A nanobody against a bacterial HicB-related protein, mutation by mutation

The starting design was a 121-residue nanobody (VHH) with no reliably modelled position on its target, a bacterial HicB-related protein. Every structure and every statement about binding here came from computation, and none from experiment.

Target sequence: MDILNIGSHRAVVTYNSTTDMLRGEFLGLNGGADFYASDIPRLKAEGANSLAAFLDVCEENGIDP

Starting nanobody: QWQLVESGGGLVQAGGSLRLSCTASGRPFSEYTDGWYRQTAGNEREWVAFIYPSGSSSYADSVKGRFTISRDNAKNTVYLQMNSLKPEDTAVYYCARIVSSILGYPGNMYWGQGTPVTVSS

In silico complex, binder last:
Amino acid sequence: MDILNIGSHRAVVTYNSTTDMLRGEFLGLNGGADFYASDIPRLKAEGANSLAAFLDVCEENGIDP
Amino acid sequence: QWQLVESGGGLVQAGGSLRLSCTASGRPFSEYTDGWYRQTAGNEREWVAFIYPSGSSSYADSVKGRFTISRDNAKNTVYLQMNSLKPEDTAVYYCARIVSSILGYPGNMYWGQGTPVTVSS
């Protein structure tokens, strides 16, 4: 099990050989969030984007992340 | 619930250019990663390019510098500009859309039916 740290959050990384795609899925987020990329550096960047978007939606809706 | 329709394929001479389009129908709900794959007879689908929710993109080594992926969100359309085409680029090209899961809403991956591209020498 591969773990990425994105800010103060952690994500599990999996690889899908059929699509040649990496998938990150955050641990412990209320309602979950995932993100995708072709390589680890891009996956980290997309994870930061995904986390920011998730937190914004939570704040706008009064949801505790 | 998403439908993806590719267009723009055809026959082109080596060194030529084509632009593929992929129009998605359905109401956007979450973040999208859009991409292109290609497949030759008897082989698995090969990844070509992605454009991410951030707007950044990535390419397979075999197409870097020749292909450009872009997206027009207002038209819900993804493009693949293919320049300096080679015979080895001959394939059926498929667009794909990955809808990320968010706040308990499940993600999914959707495929178009493909558009054939033939590059003659």
């Amino acid at each position: 099990m591969d773990i990425l740290n994105i800010g103060s959050h952690r994500a599990v990384v999996t690889y899908n050989s059929t699509t040649d795609m990496l998938r990150g899925e955050f641990l412990g987020l209320n309602g979950g969030a995932d993100f995708y990329a072709s390589d680890i550096p891009r996956l980290k960047a997309e994870g930061a984007n995904s986390l920011a978007a998730f937190l914004d939606v939570c704040e706008e809706n009064g949801i505790d992340p | 619930q998403w439908q993806l329709v590719e267009s723009g394929g055809g026959l082109v001479q080596a060194g030529g250019s084509l632009r593929l389009s992929c129009t998605a129908s359905g109401r956007p709900f979450s973040e999208y990663t859009d991409g292109w794959y290609r497949q030759t007879a008897g082989n698995e689908r090969e990844w070509v390019a992605f454009i991410y929710p951030s707007g950044s993109s990535s390419y397979a080594d075999s197409v870097k510098g020749r292909f450009t992926i872009s997206r027009d969100n207002a038209k819900n359309t993804v493009y693949l500009q293919m320049n300096s085409l080679k015979p080895e680029d001959t394939a059926v090209y498929y667009c794909a859309r990955i809808v990320s899961s968010i706040l308990g809403y499940p993600g999914n991956m959707y495929w178009g039916q493909g558009t054939p591209v033939t590059v003659s020498s």

Residues are numbered sequentially along each chain, without an antibody numbering scheme. Each step mutated the incumbent, meaning the best design up to that point, and was judged against it.

1. F50E and S57F, both in CDR2, were together predicted to be harmful. One traded an aromatic ring for a negative charge, and the other put a ring in place of a small hydroxyl side chain. Neither the start nor the variant could be placed on the target with confidence, so no contact explained the result, and neither mutation could be blamed alone.

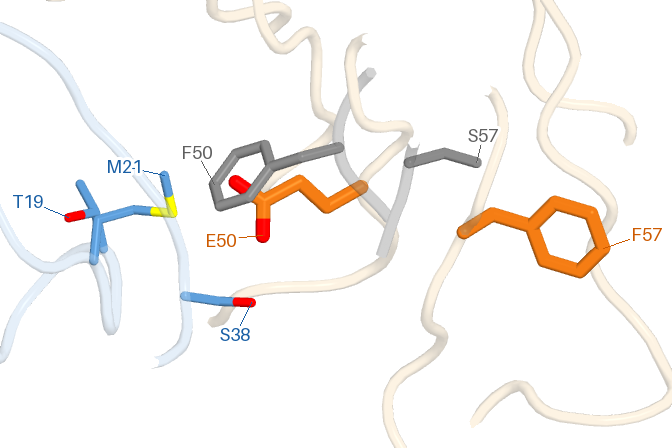
F50E and S57F near target T19, M21 and S38, with old side chains in gray, new ones in orange and target residues in blue. Each close-up shows one of several predicted models, with close polar atoms joined by dashes; the discussion ignores those that don't recur across predictions.

2. With S58G in CDR2 and I98L in CDR3, predicted binding was weaker. Glycine loosens a backbone, and leucine keeps the size of isoleucine while moving its branch point. The binding geometry was still uncertain, so I could not tell which change mattered.

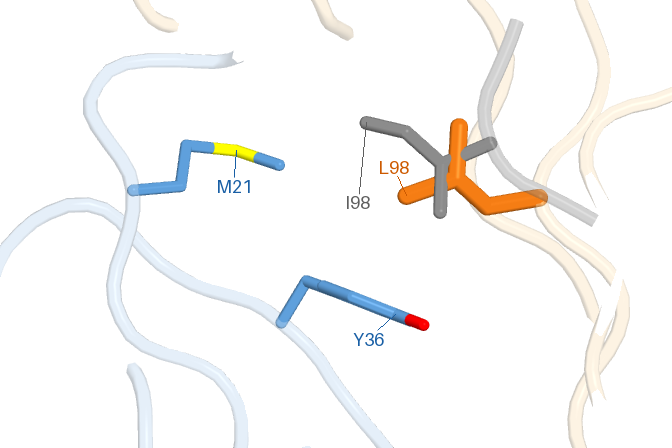
I98L, shown with target M21 and Y36.

3. Y52F in CDR2 was expected to give a weaker binder. It removed only the tyrosine hydroxyl, which suggested that this group was useful, although there was no dependable structure in which to find its partner.

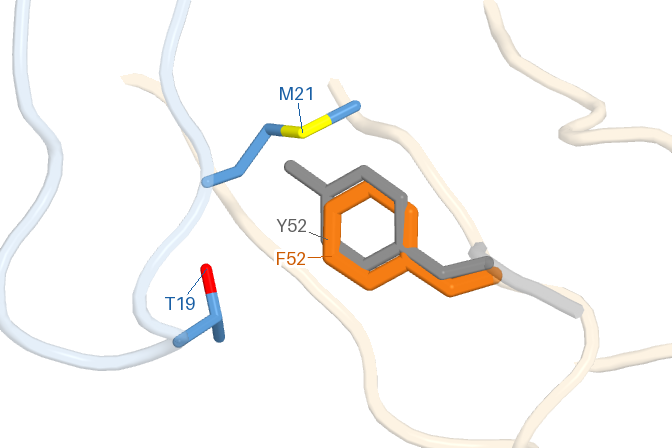
Y52F with target T19 and M21, the old binder laid onto the new pose.

4. L103G in CDR3 was predicted to destabilize the complex. Losing a hydrophobic side chain and making the loop more flexible were both plausible costs, but the binder again had no settled placement to check them against. The start remained the incumbent.

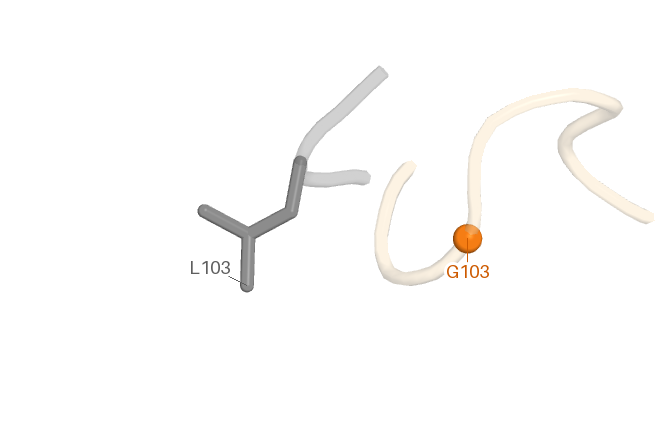
L103G, with the old binder laid onto the new pose and no target residue near enough to draw.

5. E31R in CDR1 and S58D in CDR2 made predicted binding far stronger. The nanobody now took up a well-defined position. Its R31 hydrogen-bonded to target N49 and lay against N49 and A53 on a target helix. Its D58 hydrogen-bonded to target S38 and rested against target R42, forming a salt bridge.

Both residues made chemical sense: arginine is long enough to lie along a helix while donating hydrogen bonds, and aspartate complements a positive neighbour. Because they arrived together, this step could not divide the credit. The double mutant became the incumbent.

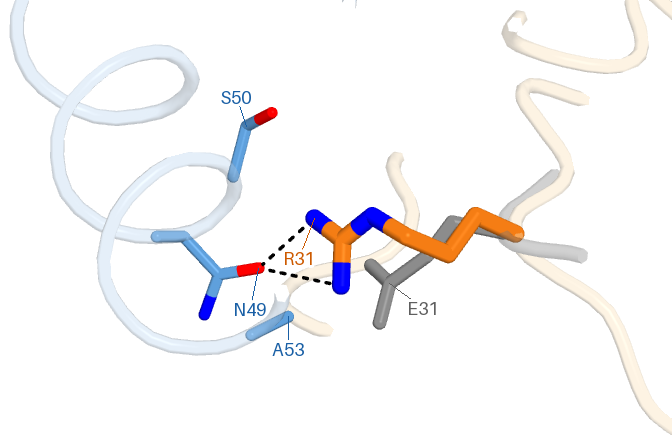
E31R beside target N49, S50 and A53.

6. S57T in CDR2 was predicted to be helpful. Serine and threonine each only grazed target R42, so the contacts did not explain the gain. The branched threonine may have steadied the backbone next to the binder's D58, but that was only an inference. T57 was carried forward.

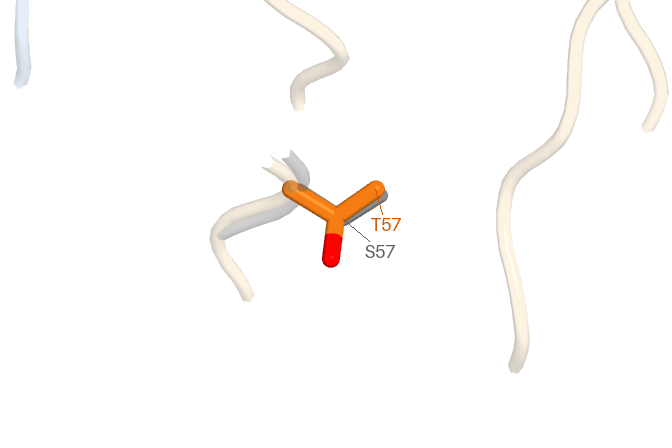
S57T, with no target residue close enough to be drawn.

7. S54G in CDR2 weakened predicted binding. The serine had hydrogen-bonded to target E46 and sat against target N49, whereas glycine made no lasting contact. Elsewhere, binder R31 lost its hydrogen bond to target N49, and binder Y52 came away from target M21. This small polar side chain apparently helped hold its neighbours in register on the target, and S54 stayed.

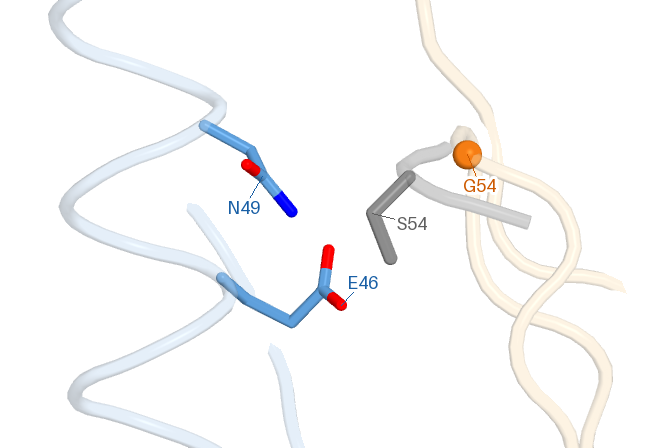
S54G next to target E46 and N49.

8. S101F in CDR3 was predicted to be very harmful. The serine had been hydrogen-bonded to target D34 through the backbone and side chain of each residue. With phenylalanine there, the complex could no longer be modelled reliably. The ring had no hydroxyl to offer and was probably too bulky to let the loop pair closely with the target strand. The incumbent was unchanged.

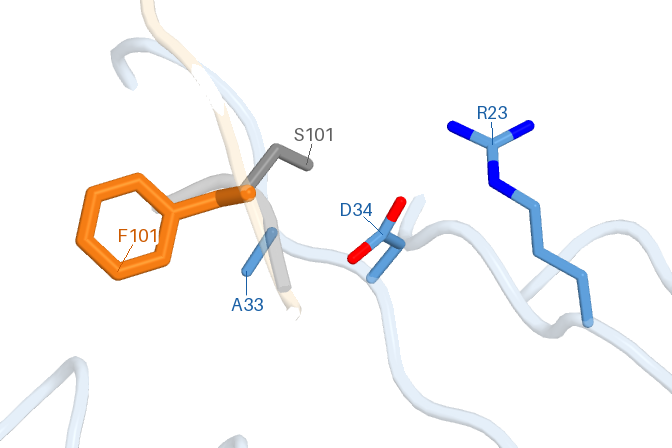
S101F with target R23, A33 and D34, the variant laid onto the earlier design's pose.

9. D58N was expected to give a far weaker binder. Asparagine still hydrogen-bonded to target S38 and leaned on target R42, but a neutral hydrogen bond to R42 replaced the salt bridge. Nearby, binder Y52 left target M21 while picking up a hydrogen bond to S38 and contact with R42, and binder F50 also reached target S38.

The new contacts did not compensate. Since aspartate and asparagine are nearly the same shape, the negative charge was the likeliest thing missing, and D58 was retained.

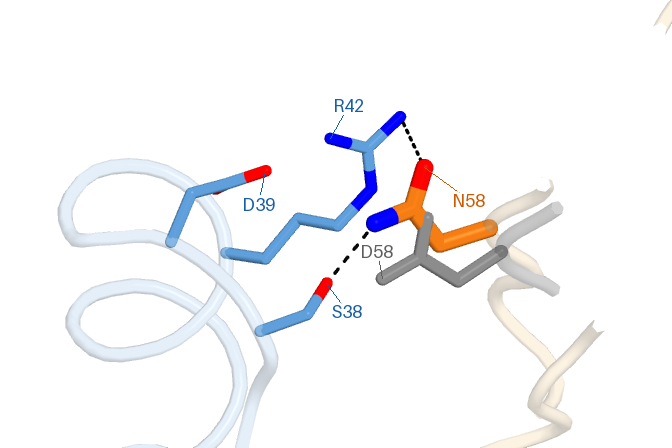
D58N among target S38, D39 and R42.

10. Y52D combined with D58N was predicted to destabilize the complex greatly. In the incumbent, Y52 lay against target M21, A37 and E46 and hydrogen-bonded to the backbone of target S38, while D58 paired with target R42. The variant had no trustworthy binding geometry. Aspartate at 52 gave up the ring and may have been repelled by target E46, but D58N had already fared very poorly alone, so the share due to Y52D was unclear. Neither was kept.

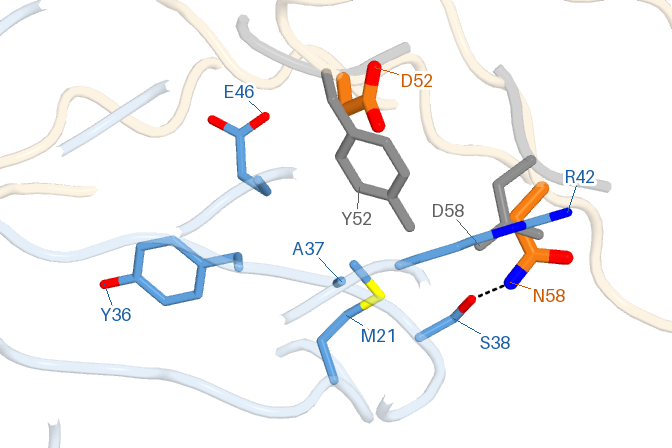
Y52D and D58N with target M21, Y36, A37, S38, R42 and E46.

11. F50W in CDR2 led to weaker predicted binding. Tryptophan touched target M21 just as phenylalanine had, and the losses appeared elsewhere: the binder's framework W47 parted from target D20 and S38, and binder R31 no longer lay against target N49. The larger ring may have nudged the two surfaces apart, so F50 remained.

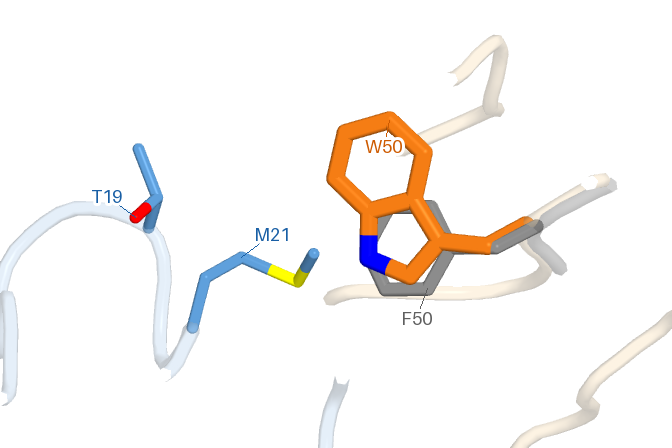
F50W beside target T19 and M21.

12. M109T in CDR3 was predicted to stabilize the complex. Methionine had rested on target T19, which threonine hardly reached, and binder S101 lost its side-chain hydrogen bond to the backbone of target D34. These contact changes did not account for the gain. A shorter, more polar residue may simply have suited this spot better than a flexible methionine. The variant became the incumbent.

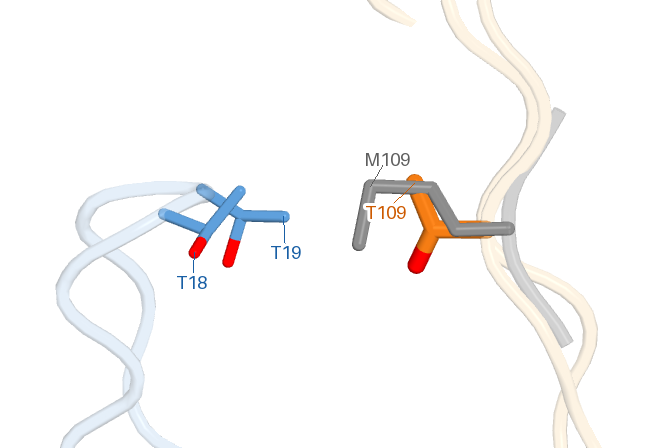
M109T near target T18 and T19.

13. With S56K in CDR2, predicted binding was far weaker. Serine had only brushed target E46, and lysine only brushed A45 and E46, forming no salt bridge despite the nearby acid. Such marginal contacts did not explain so large a drop, though fitting a long, charged side chain beside the interface may have been costly. S56 was kept.

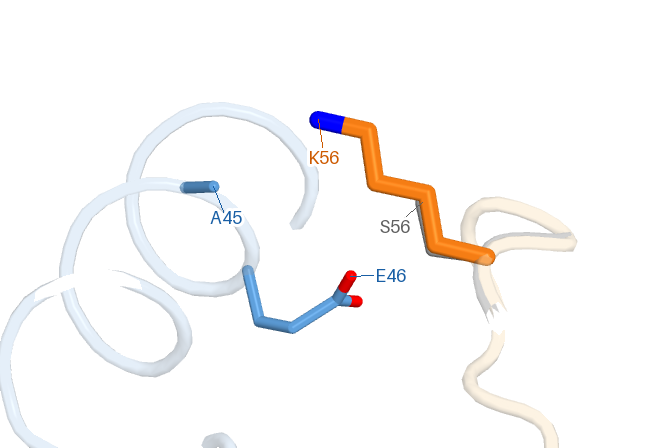
S56K alongside target A45 and E46.

14. D58Y was predicted to be very harmful. It removed the carboxylate that had engaged target S38 and R42, and the nanobody lost its well-defined placement. Bulk may have contributed, but the similarly sized asparagine had also been a poor substitute for aspartate, so lost charge was the simplest shared explanation. The incumbent stood.

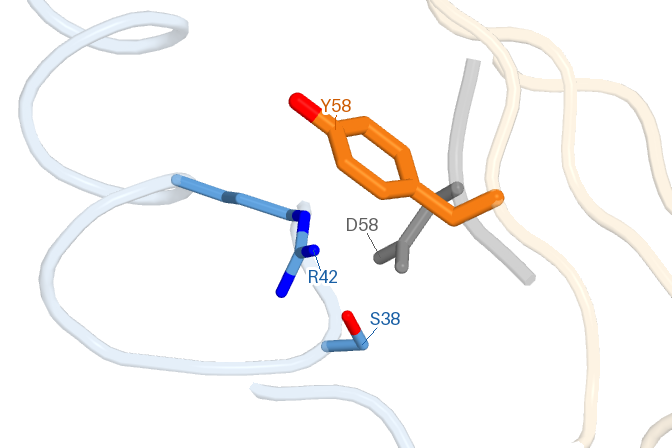
D58Y with target S38 and R42.

15. Y52Q and T57G, both in CDR2, were expected to make a much weaker binder. Glutamine still touched target E46, but it gave up target M21 and A37 and hydrogen-bonded to the backbone of target Y36 instead of S38. Glycine lost the faint contact with target R42.

The surroundings shifted too. Binder R31 left target N49 for a salt bridge with E46, binder P53 met E46, and binder W47 lost target D20. The new salt bridge was evidently not enough. The missing ring, a looser backbone or both could have been responsible, and the pair was dropped.

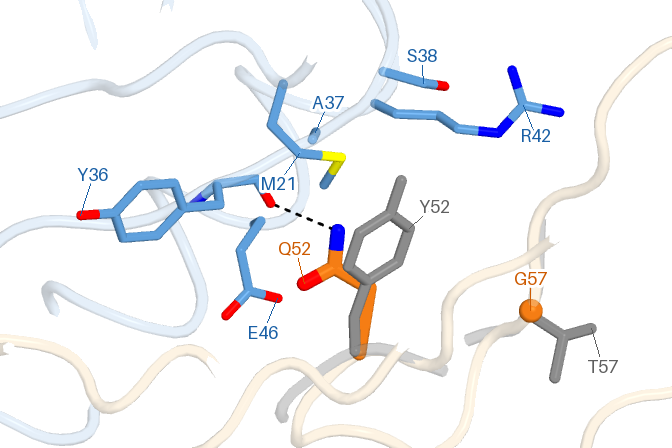
Y52Q and T57G with target M21, Y36, A37, S38, R42 and E46.

16. S54N made predicted binding far weaker. The serine's contacts with target E46 and N49 disappeared, and the nanobody was modelled in a different orientation, with N54 just skimming target G7. Taken with S54G, this suggested a site that needed a hydrogen-bonding side chain but had little room for one larger than serine. The mutation was not kept.

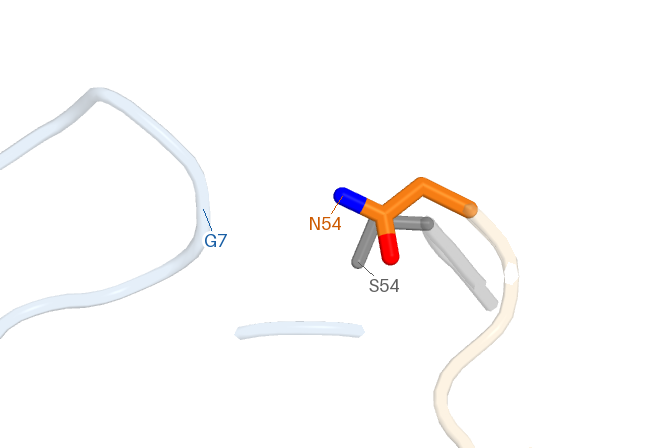
S54N with target G7, the old binder laid onto the new pose.

The best design overall was the incumbent from step 12, carrying E31R, S57T, S58D and M109T. Its predicted binding was far stronger than that of the start, and its interface was modelled with confidence.

Final nanobody: QWQLVESGGGLVQAGGSLRLSCTASGRPFSRYTDGWYRQTAGNEREWVAFIYPSGSTDYADSVKGRFTISRDNAKNTVYLQMNSLKPEDTAVYYCARIVSSILGYPGNTYWGQGTPVTVSS

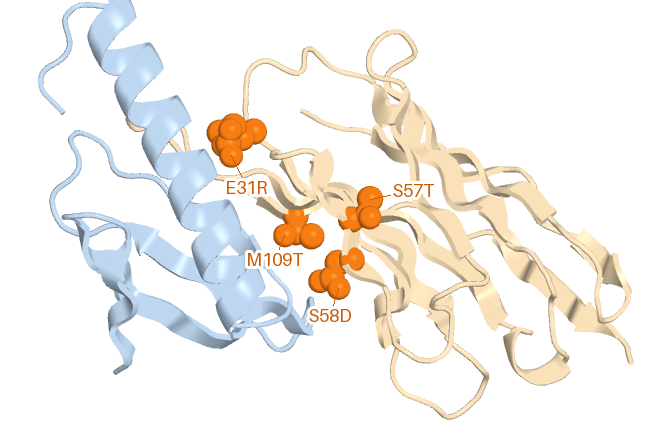
The whole final complex, with the target in pale blue, the binder in pale orange and the side chains that differ from the start as orange spheres.

For this target, the predictions favored a binder that engaged both the helical surface and the neighbouring strands. Along the helix, that meant arginine at binder position 31 against target N49 and A53, a small hydroxyl at 54 for target E46, and a negative charge at 58 for target R42. Around target M21, they favored the aromatic pair F50 and Y52, with the tyrosine also bonding to the backbone of target S38. The binder's framework added Y37 against target T19 and W47 against target D20 and S38, although neither was varied.

In CDR3, the favored design relied on close backbone pairing: binder S100 and S101 bonded to target D34, and binder L103 and G104 to target G32 and G31, respectively. Hydrophobic side chains flanked this pairing, with binder I98 on target T19 and Y36, I102 on target F54, and L103 on target F54, V57 and I63. Threonine was preferred at binder positions 57 and 109, for reasons the contacts left open.

The predictions argued against neutralizing binder position 58, replacing Y52, shrinking or enlarging S54, stripping the side chain from L103, adding bulk at 50 or 101, and putting lysine at 56. Overall, they favored keeping the charge pair and the snug polar fits, whose loss was not repaid by new contacts nearby.